Substitutions in a minibinder against a Lactobacillus acetyltransferase

Our target is ribosomal-protein-alanine acetyltransferase from Lactobacillus.

Target sequence: MEVFSNAPSAFPPRRPVIGGQEYCLRRADRDDIYQILLLEKEVYQGQLPWSQKIFAKELRRRDSLYLLLYFGSYLVGMVGCRFRFYQAHITYLAVVPQLQGRGLGTYLLTVILNEVKKQDLNKVTLEVRVENKKAQALYRHLGFRDNFIRRNYYTNVDRPDSDGLNMICDLRKKNYCQW

Starting minibinder, our first baseline: DQEEEAERIIDKLFEYLEELPEDFLDQVDFDKYKELKKIVFPLDEEDKYQIIITIYEAKYEGSEKLLVDVITKNLPGFPMFVLISEEELEEVLN

A model of the two together, with the target as the first chain:
């Protein structure tokens, strides 16, 4: 039985200039897990983080692409995506709090969306907390629209679970995609 | 293991994945659908990391179908809804 995967086989490193600052964007591998866990601690607030074991398994998948954005030696952002059949799903997006609002999230998302276009896929989905209006606005700016709500989708530490909003970008409808 | 079995089922469900009508989910009231079965795959001892497959009885445009909902709690995944027949679901689960 043939397994079909549209994930890119290679991702050459890049050195984008964003807001006048130079970064390094490259594919994550197992040697990055410690830095990824540090990034997660900085952006994690009241929600259950992914474990080291989960990251280790995810980074080995052939149907995924995880990209790291470094400023010097510091990991400042990460985006992850799974590719299956004609669809893609953004699984992870994080930017350190002190660098939010500077276009880093937009850049990371744009890179992933362009990779999905290169693979000729039809649509991209993601999940976001219903209370995270800033992230939702970013996704809408990039052409995502509200799809449906999942009750109690996000597990929180010491708080009730939070609802998730599924959002979708249809790459066949140019009016929804502005990148 | 539990994760491998869940992934096997999810991979088979993708074979039946079809583009739902644009406003299908606006018409779906999950609180009203009869839950027929829930399959939980706990991936840790504290049940914090789970794959959950829920099967609902659904009536769609005059035919009886099952709505299969796949959730990955607190781990990477590909959440999806699959509308399939009972016969197709039996093939997926076996």
């Amino acid at each position: 039985m043939e397994v079909f995967s549209n994930a890119p086989s290679a991702f050459p490193p890049r050195r984008p200039v964003i807001g006048g600052q130079e970064y390094c964007l490259r594919r994550a591998d197992r040697d990055d897990i410690y830095q990824i866990l540090l990034l997660e601690k900085e952006v994690y607030q009241g929600q259950l983080p992914w474990s080291q074991k989960i990251f280790a398994k995810e980074l080995r998948r052939r149907d995924s692409l995880y990209l790291l954005l470094y400023f010097g030696s510091y990991l400042v952002g990460m985006v992850g995506c799974r590719f299956r059949f004609y669809q893609a799903h953004i699984t992870y997006l994080a930017v350190v709090p002190q660098l939010q609002g500077r276009g880093l999230g937009t850049y990371l998302l744009t890179v992933i969306l362009n990779e999905v276009k290169k693979q000729d896929l039809n649509k991209v989905t993601l999940e976001v907390r219903v209370e995270n209006k800033k992230a939702q606005a970013l996704y809408r700016h990039l052409g995502f629209r509200d799809n449906f709500i999942r009750r109690n989708y996000y597990t929180n530490v010491d708080r009730p679970d939070s609802d998730g909003l599924n959002m979708i970008c249809d790459l066949r409808k140019k009016n929804y995609c502005q990148w | 293991d539990q994760e491998e079995e869940a992934e096997r089922i999810i991979d088979k469900l993708f074979e039946y994945l079809e583009e739902l009508p644009e406003d299908f989910l606006d018409q779906v009231d999950f609180d009203k659908y009869k839950e027929l079965k829930k399959i939980v795959f706990p991936l840790d001892e504290e049940d914090k990391y789970q794959i959950i497959i829920t099967i609902y009885e659904a009536k769609y445009e005059g035919s009886e179908k099952l709505l299969v909902d796949v959730i990955t709690k607190n781990l990477p995944g590909f959440p999806m809804f699959v509308l399939i027949s009972e016969e197709e679901l039996e093939e997926v689960l076996n």

Nothing here is measured in a lab: every structure and every effect on binding is a computed prediction.

Does P76→A in the binder leave binding unchanged? Prediction: no, binding drops sharply. In the baseline, this loop proline rests against the target's W50, I54 and E58, whereas the mutant cannot be placed on the target with confidence. Proline offers a nonpolar ring and restricts the backbone, and alanine probably gives up some of both. We keep the baseline.

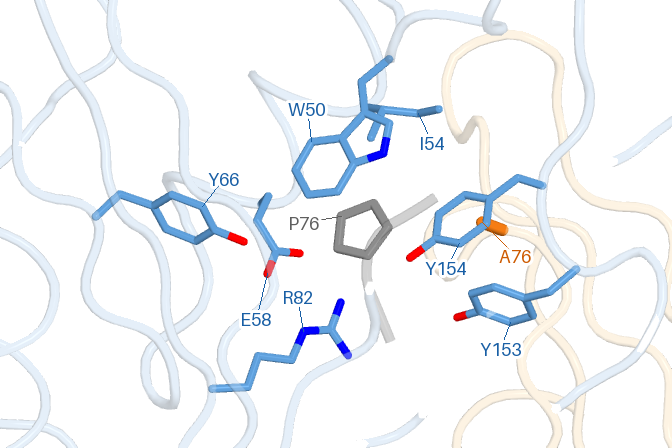
P76→A laid onto the baseline pose, with the old side chain gray, the new one orange, and target residues including W50, I54 and E58 blue. Dashes in these pictures mark polar contacts in a single prediction; only those that persist from model to model count as bonds in the text.

Is the E3→Y + G77→L mutant going to bind the target worse? Prediction: yes, far worse. The binder's E3, in the first helix, forms a salt bridge with target K57, while its G77 only grazes target R82, H89 and T91. The mutant has no reliable pose. Tyrosine cannot make that salt bridge, and leucine may crowd the loop, but we cannot separate the two effects. Neither is kept.

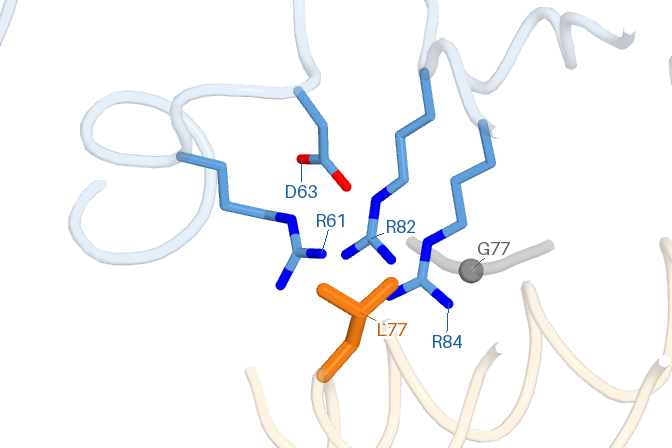
G77→L laid onto the baseline pose, near target R61, D63, R82 and R84.

Does P42→V compromise recognition of the target? Prediction: no, recognition is about the same. Neither proline nor valine at this position in the first strand makes lasting contact with the target. Elsewhere, binder K48 and Y49 let go of target L48, apparently at little cost. The baseline stays.

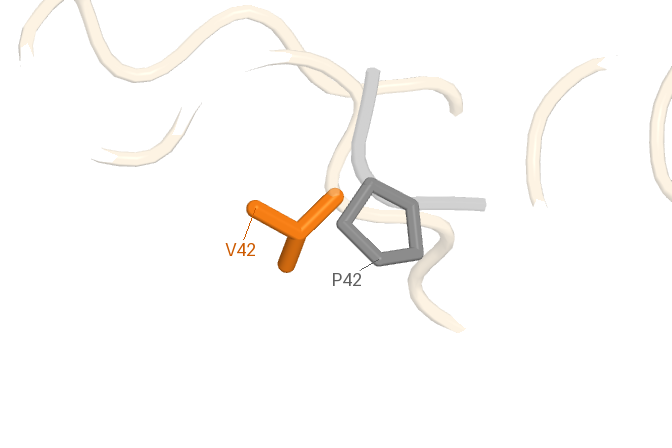
P42→V, with no target residue close enough to be drawn.

How does binding shift, if at all, with D11→S + E15→S + F81→D? Prediction: it shifts downward. In the binder's first helix, S11 loses the salt bridge to target R84, and S15 loses a faint contact with target M1 and F85. In the fourth strand, F81 lies against target F148 and R150, which aspartate hardly reaches despite its opposite charge to arginine. Losing either the ring or the salt bridge could explain the decline. We discard all three.

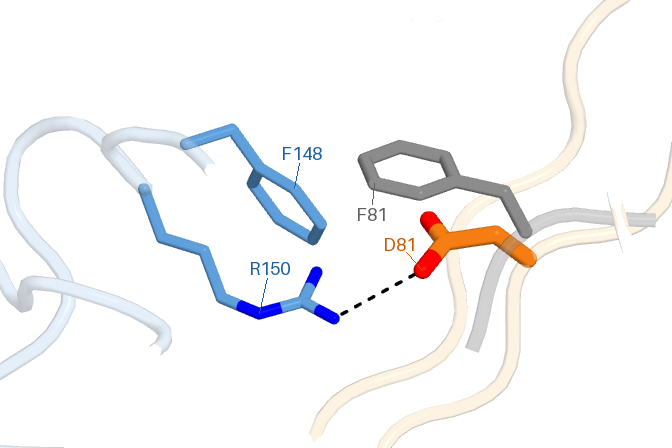
F81→D beside target F148 and R150.

Evaluate Q27→G + L75→A: better binder, worse binder, or equivalent? Prediction: better binder. Both positions sit in loops. Q27 has no steady partner, and G27 just brushes target N147, while A75 keeps leucine's contact with target I54. Elsewhere, binder D44 gains a salt bridge with target K53, and binder L17 and E18 engage target Y86. Smaller side chains may let the binder settle differently, though neither earns the credit alone. This mutant becomes the baseline.

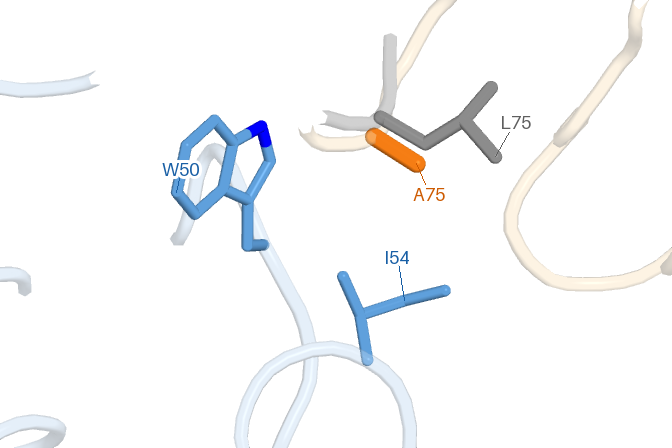
L75→A beside target W50 and I54.

On this baseline, does P76→A leave binding unchanged? Prediction: no, binding goes down. The proline touches target W50, I54, E58 and T91, and its backbone forms a hydrogen bond with target R82. Alanine loses I54 and that hydrogen bond, which suggests that the ring both fills this site and positions the backbone. Proline stays.

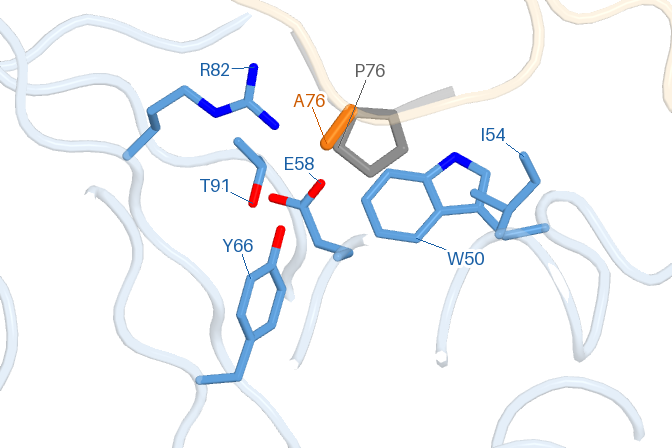
P76→A among target W50, I54, E58, Y66, R82 and T91.

Is the A75→G mutant going to bind worse? Prediction: no, better. Alanine leans on target I54, while glycine only skims target W50. The binder's first helix, however, trades its contacts with target Y86 for others: E3, I10 and D11 now reach target R61, R84 and F85, respectively. The local contacts do not explain the gain, but glycine may allow a more comfortable loop conformation. We carry G75 forward.

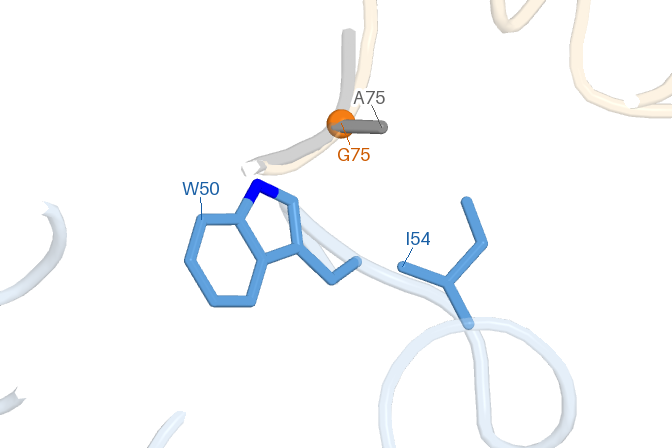
A75→G near target W50 and I54.

Does G77→Y compromise recognition? Prediction: yes, recognition suffers. The loop glycine sits lightly against target R82, H89 and T91, whereas tyrosine presses on target E127 and forms a hydrogen bond with target R150. Meanwhile, the helix contacts we just gained disappear. Making room for the ring may cost more than its new contacts return. We keep glycine.

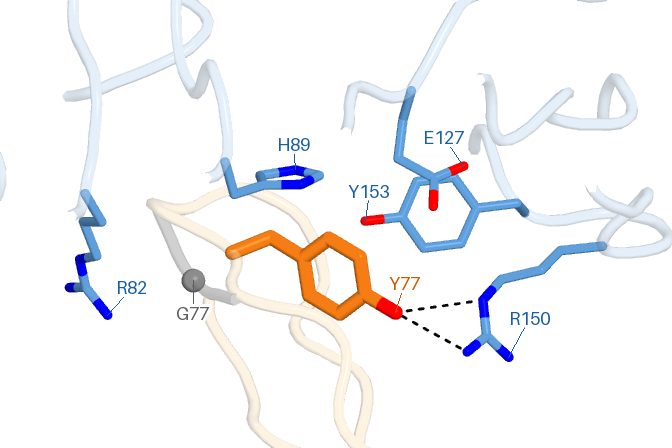
G77→Y with target R82, H89, E127, R150 and Y153.

Can you tell me how binding shifts, if at all, with I71→N + P76→A? Prediction: it shifts far downward. In the third strand, N71 still meets target R150 and Y153, but with a polar amide replacing isoleucine's hydrocarbon. A76 keeps target W50 and I54 but loses E58, and the binder moves on the target. We have seen P76→A do harm alone, and asparagine may add to it. The baseline stands.

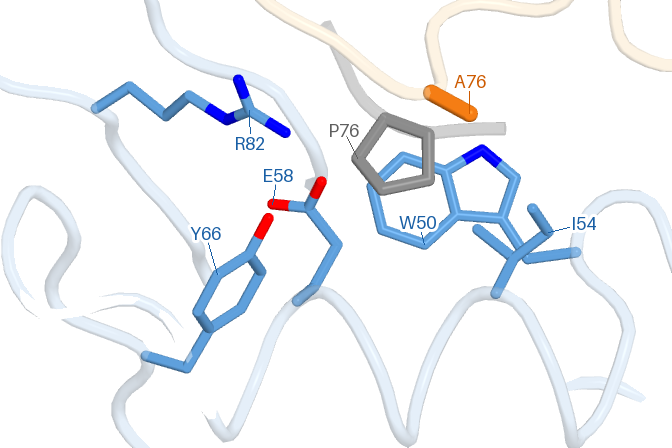
P76→A with target W50, I54, E58, Y66 and R82.

Evaluate F30→Y + I71→V: better, worse, or equivalent? Prediction: roughly equivalent. Binder loop residue 30 exchanges target F148 for R151, while valine keeps isoleucine's contacts with target R150 and Y153. Valine is also branched, nonpolar and well suited to a strand, which may be why it is tolerated. Neither substitution is adopted.

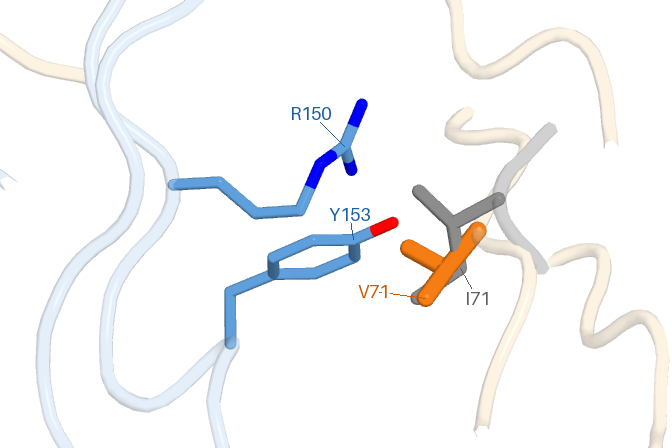
I71→V against target R150 and Y153.

Does T72→D leave binding unchanged? Prediction: no, binding falls steeply. This threonine in the third strand scarcely touches target Y153, and aspartate gains a backbone hydrogen bond to it. Yet the binder's first helix loses contacts with target R61, R84 and F85. The contacts alone do not account for so large a fall. Aspartate favors strands much less than threonine does, so the cost may lie in the binder's own structure. Threonine stays.

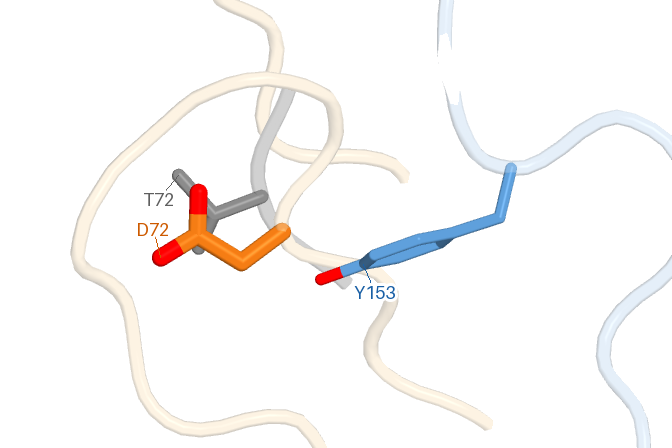
T72→D beside target Y153.

Will the L17→T mutant bind the target worse? Prediction: no, about equally. In the first helix, leucine rests on target Q87, and threonine forms a hydrogen bond with it instead. Glutamine can accommodate either kind of contact, so this looks like an even trade. We keep the baseline.

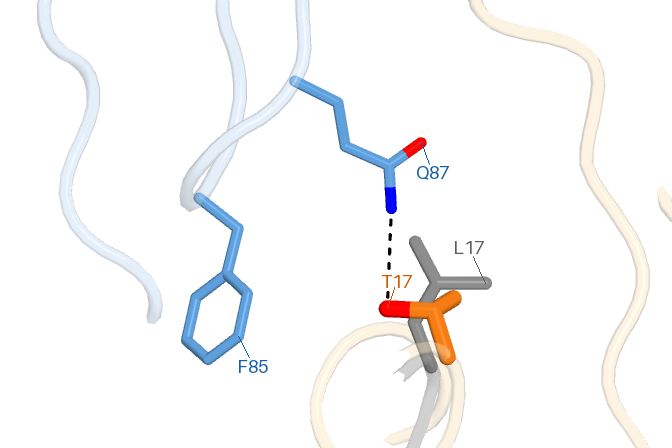
L17→T near target F85 and Q87.

Does E18→K + K32→D + N74→G compromise recognition? Prediction: no, recognition is essentially unaffected. In the helix, K18 turns glutamate's glancing contact with target Y86 into packing and a backbone hydrogen bond. In the binder's loops, position 32 has no steady partner before or after, and position 74 stays at the fringe of target W50 and I54. The added contact brings no evident net benefit, and none of these is kept.

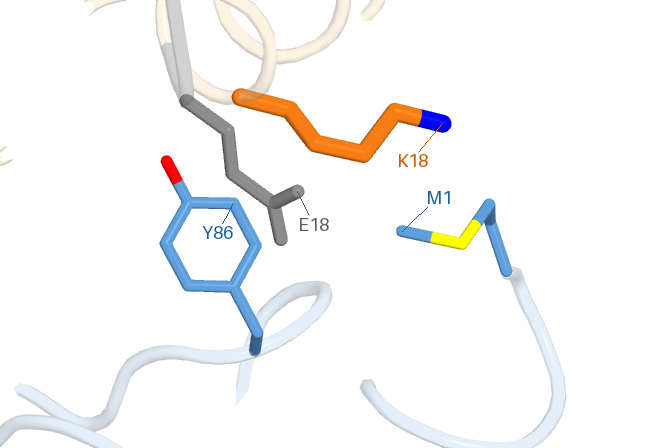
E18→K near target M1 and Y86.

Which way does binding shift, if at all, with D11→G + G27→H + P76→R? Prediction: it shifts sharply downward. G11 gives up aspartate's contacts with target R84 and F85, and H27 loses glycine's light touch on target N147 and F148. Of proline's target partners, R76 retains only W50, and the binder changes position. Arginine probably fits this compact site poorly even with target E58 nearby, though glycine could also weaken the helix. The baseline holds.

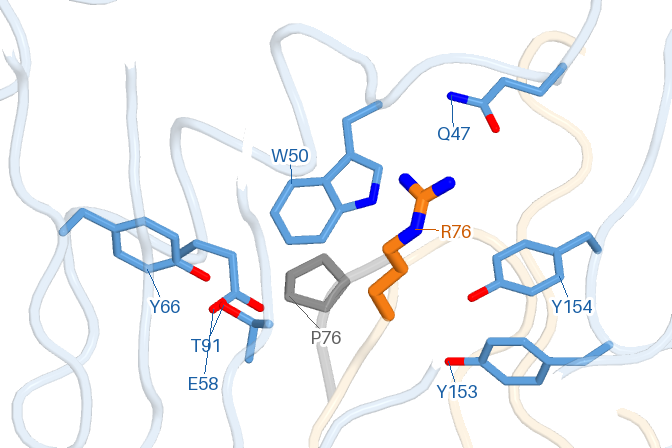
P76→R among target residues including W50, E58, Y66 and T91.

Evaluate E18→K + L20→N + K48→G: better binder, worse binder, or equivalent? Prediction: better binder. Where E18 grazes target Y86, K18 now lies against target F4. Binder positions 20, in a loop, and 48, in the second strand, make no steady contact before or after. The contacts that arrived with G75 are lost, but binder L17, P21 and F24 gather around target F85, and this nonpolar cluster plausibly drives the gain. Since E18→K also appeared in a neutral mutant, we cannot credit lysine alone. All three enter the baseline.

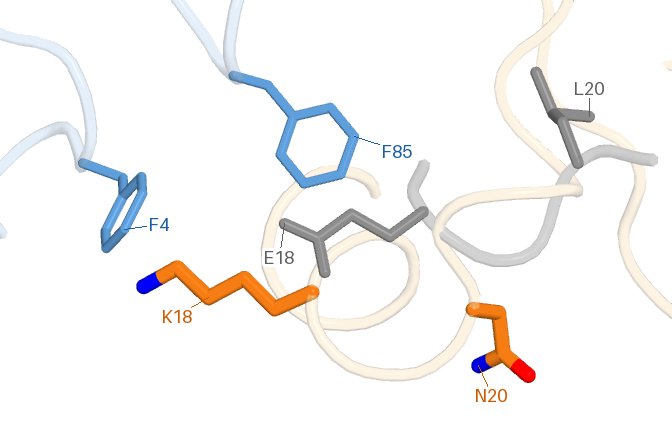
E18→K + L20→N near target F4 and F85, with the old binder laid onto the new pose.

Does G27→Y + G75→L + P76→L leave binding unchanged? Prediction: no, binding goes down a long way. Y27, like glycine, only brushes target N147. L75 presses on target W50, which glycine merely skims, while L76 leaves proline's site at target W50, I54 and E58 for R82 and H89. Both leucines form backbone hydrogen bonds with target Y153. The added bulk seems to rearrange the loop, and its new contacts apparently fail to compensate. We keep none of these.

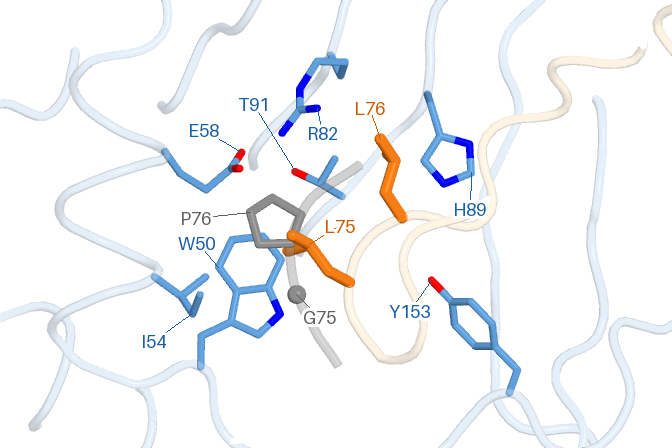
G75→L + P76→L near target W50, I54, E58, R82, H89 and Y153, with the old binder laid onto the new pose.

The best design overall carries E18→K + L20→N + Q27→G + K48→G + L75→G. It is predicted to bind far better than the start, and its interface is modelled with confidence.

Final sequence: DQEEEAERIIDKLFEYLKENPEDFLDGVDFDKYKELKKIVFPLDEEDGYQIIITIYEAKYEGSEKLLVDVITKNGPGFPMFVLISEEELEEVLN

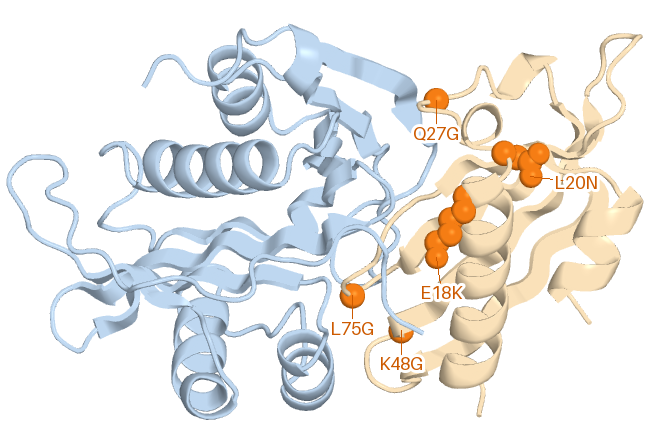
The whole final complex, with the target pale blue, the binder pale orange, and side chains that differ from the start shown as orange spheres.

So what does this target want from a binder? Most clearly, the predictions favor a proline at binder position 76, seated against target W50, I54 and E58, with a glycine on either side. Next to it, binder F78 lies against target R82, R84, Q87, A88 and H89, and binder P79 against target H89, although neither position is varied here. Along the binder's strands, the favored design has a branched nonpolar residue at 71 against target R150 and Y153, threonine at 72, and an aromatic ring at 81 against target F148 and R150. The evidence for 71 and 81 comes only from combined substitutions.

The predictions also favor nonpolar side chains around target F85, supplied by binder F14, L17, P21 and F24. Acidic residues meet the target's positive charges: binder E3 pairs with target K57, E7 with target R61 and R84, D26 with target K123, D44 with target K53, and D69 with target R150.

They disfavor replacing the binder's P76, adding bulk beside it, or putting aspartate at 72. They also caution against judging a substitution by its new contacts alone, since a mutant can gain a hydrogen bond and fare worse, or lose a side chain and fare better.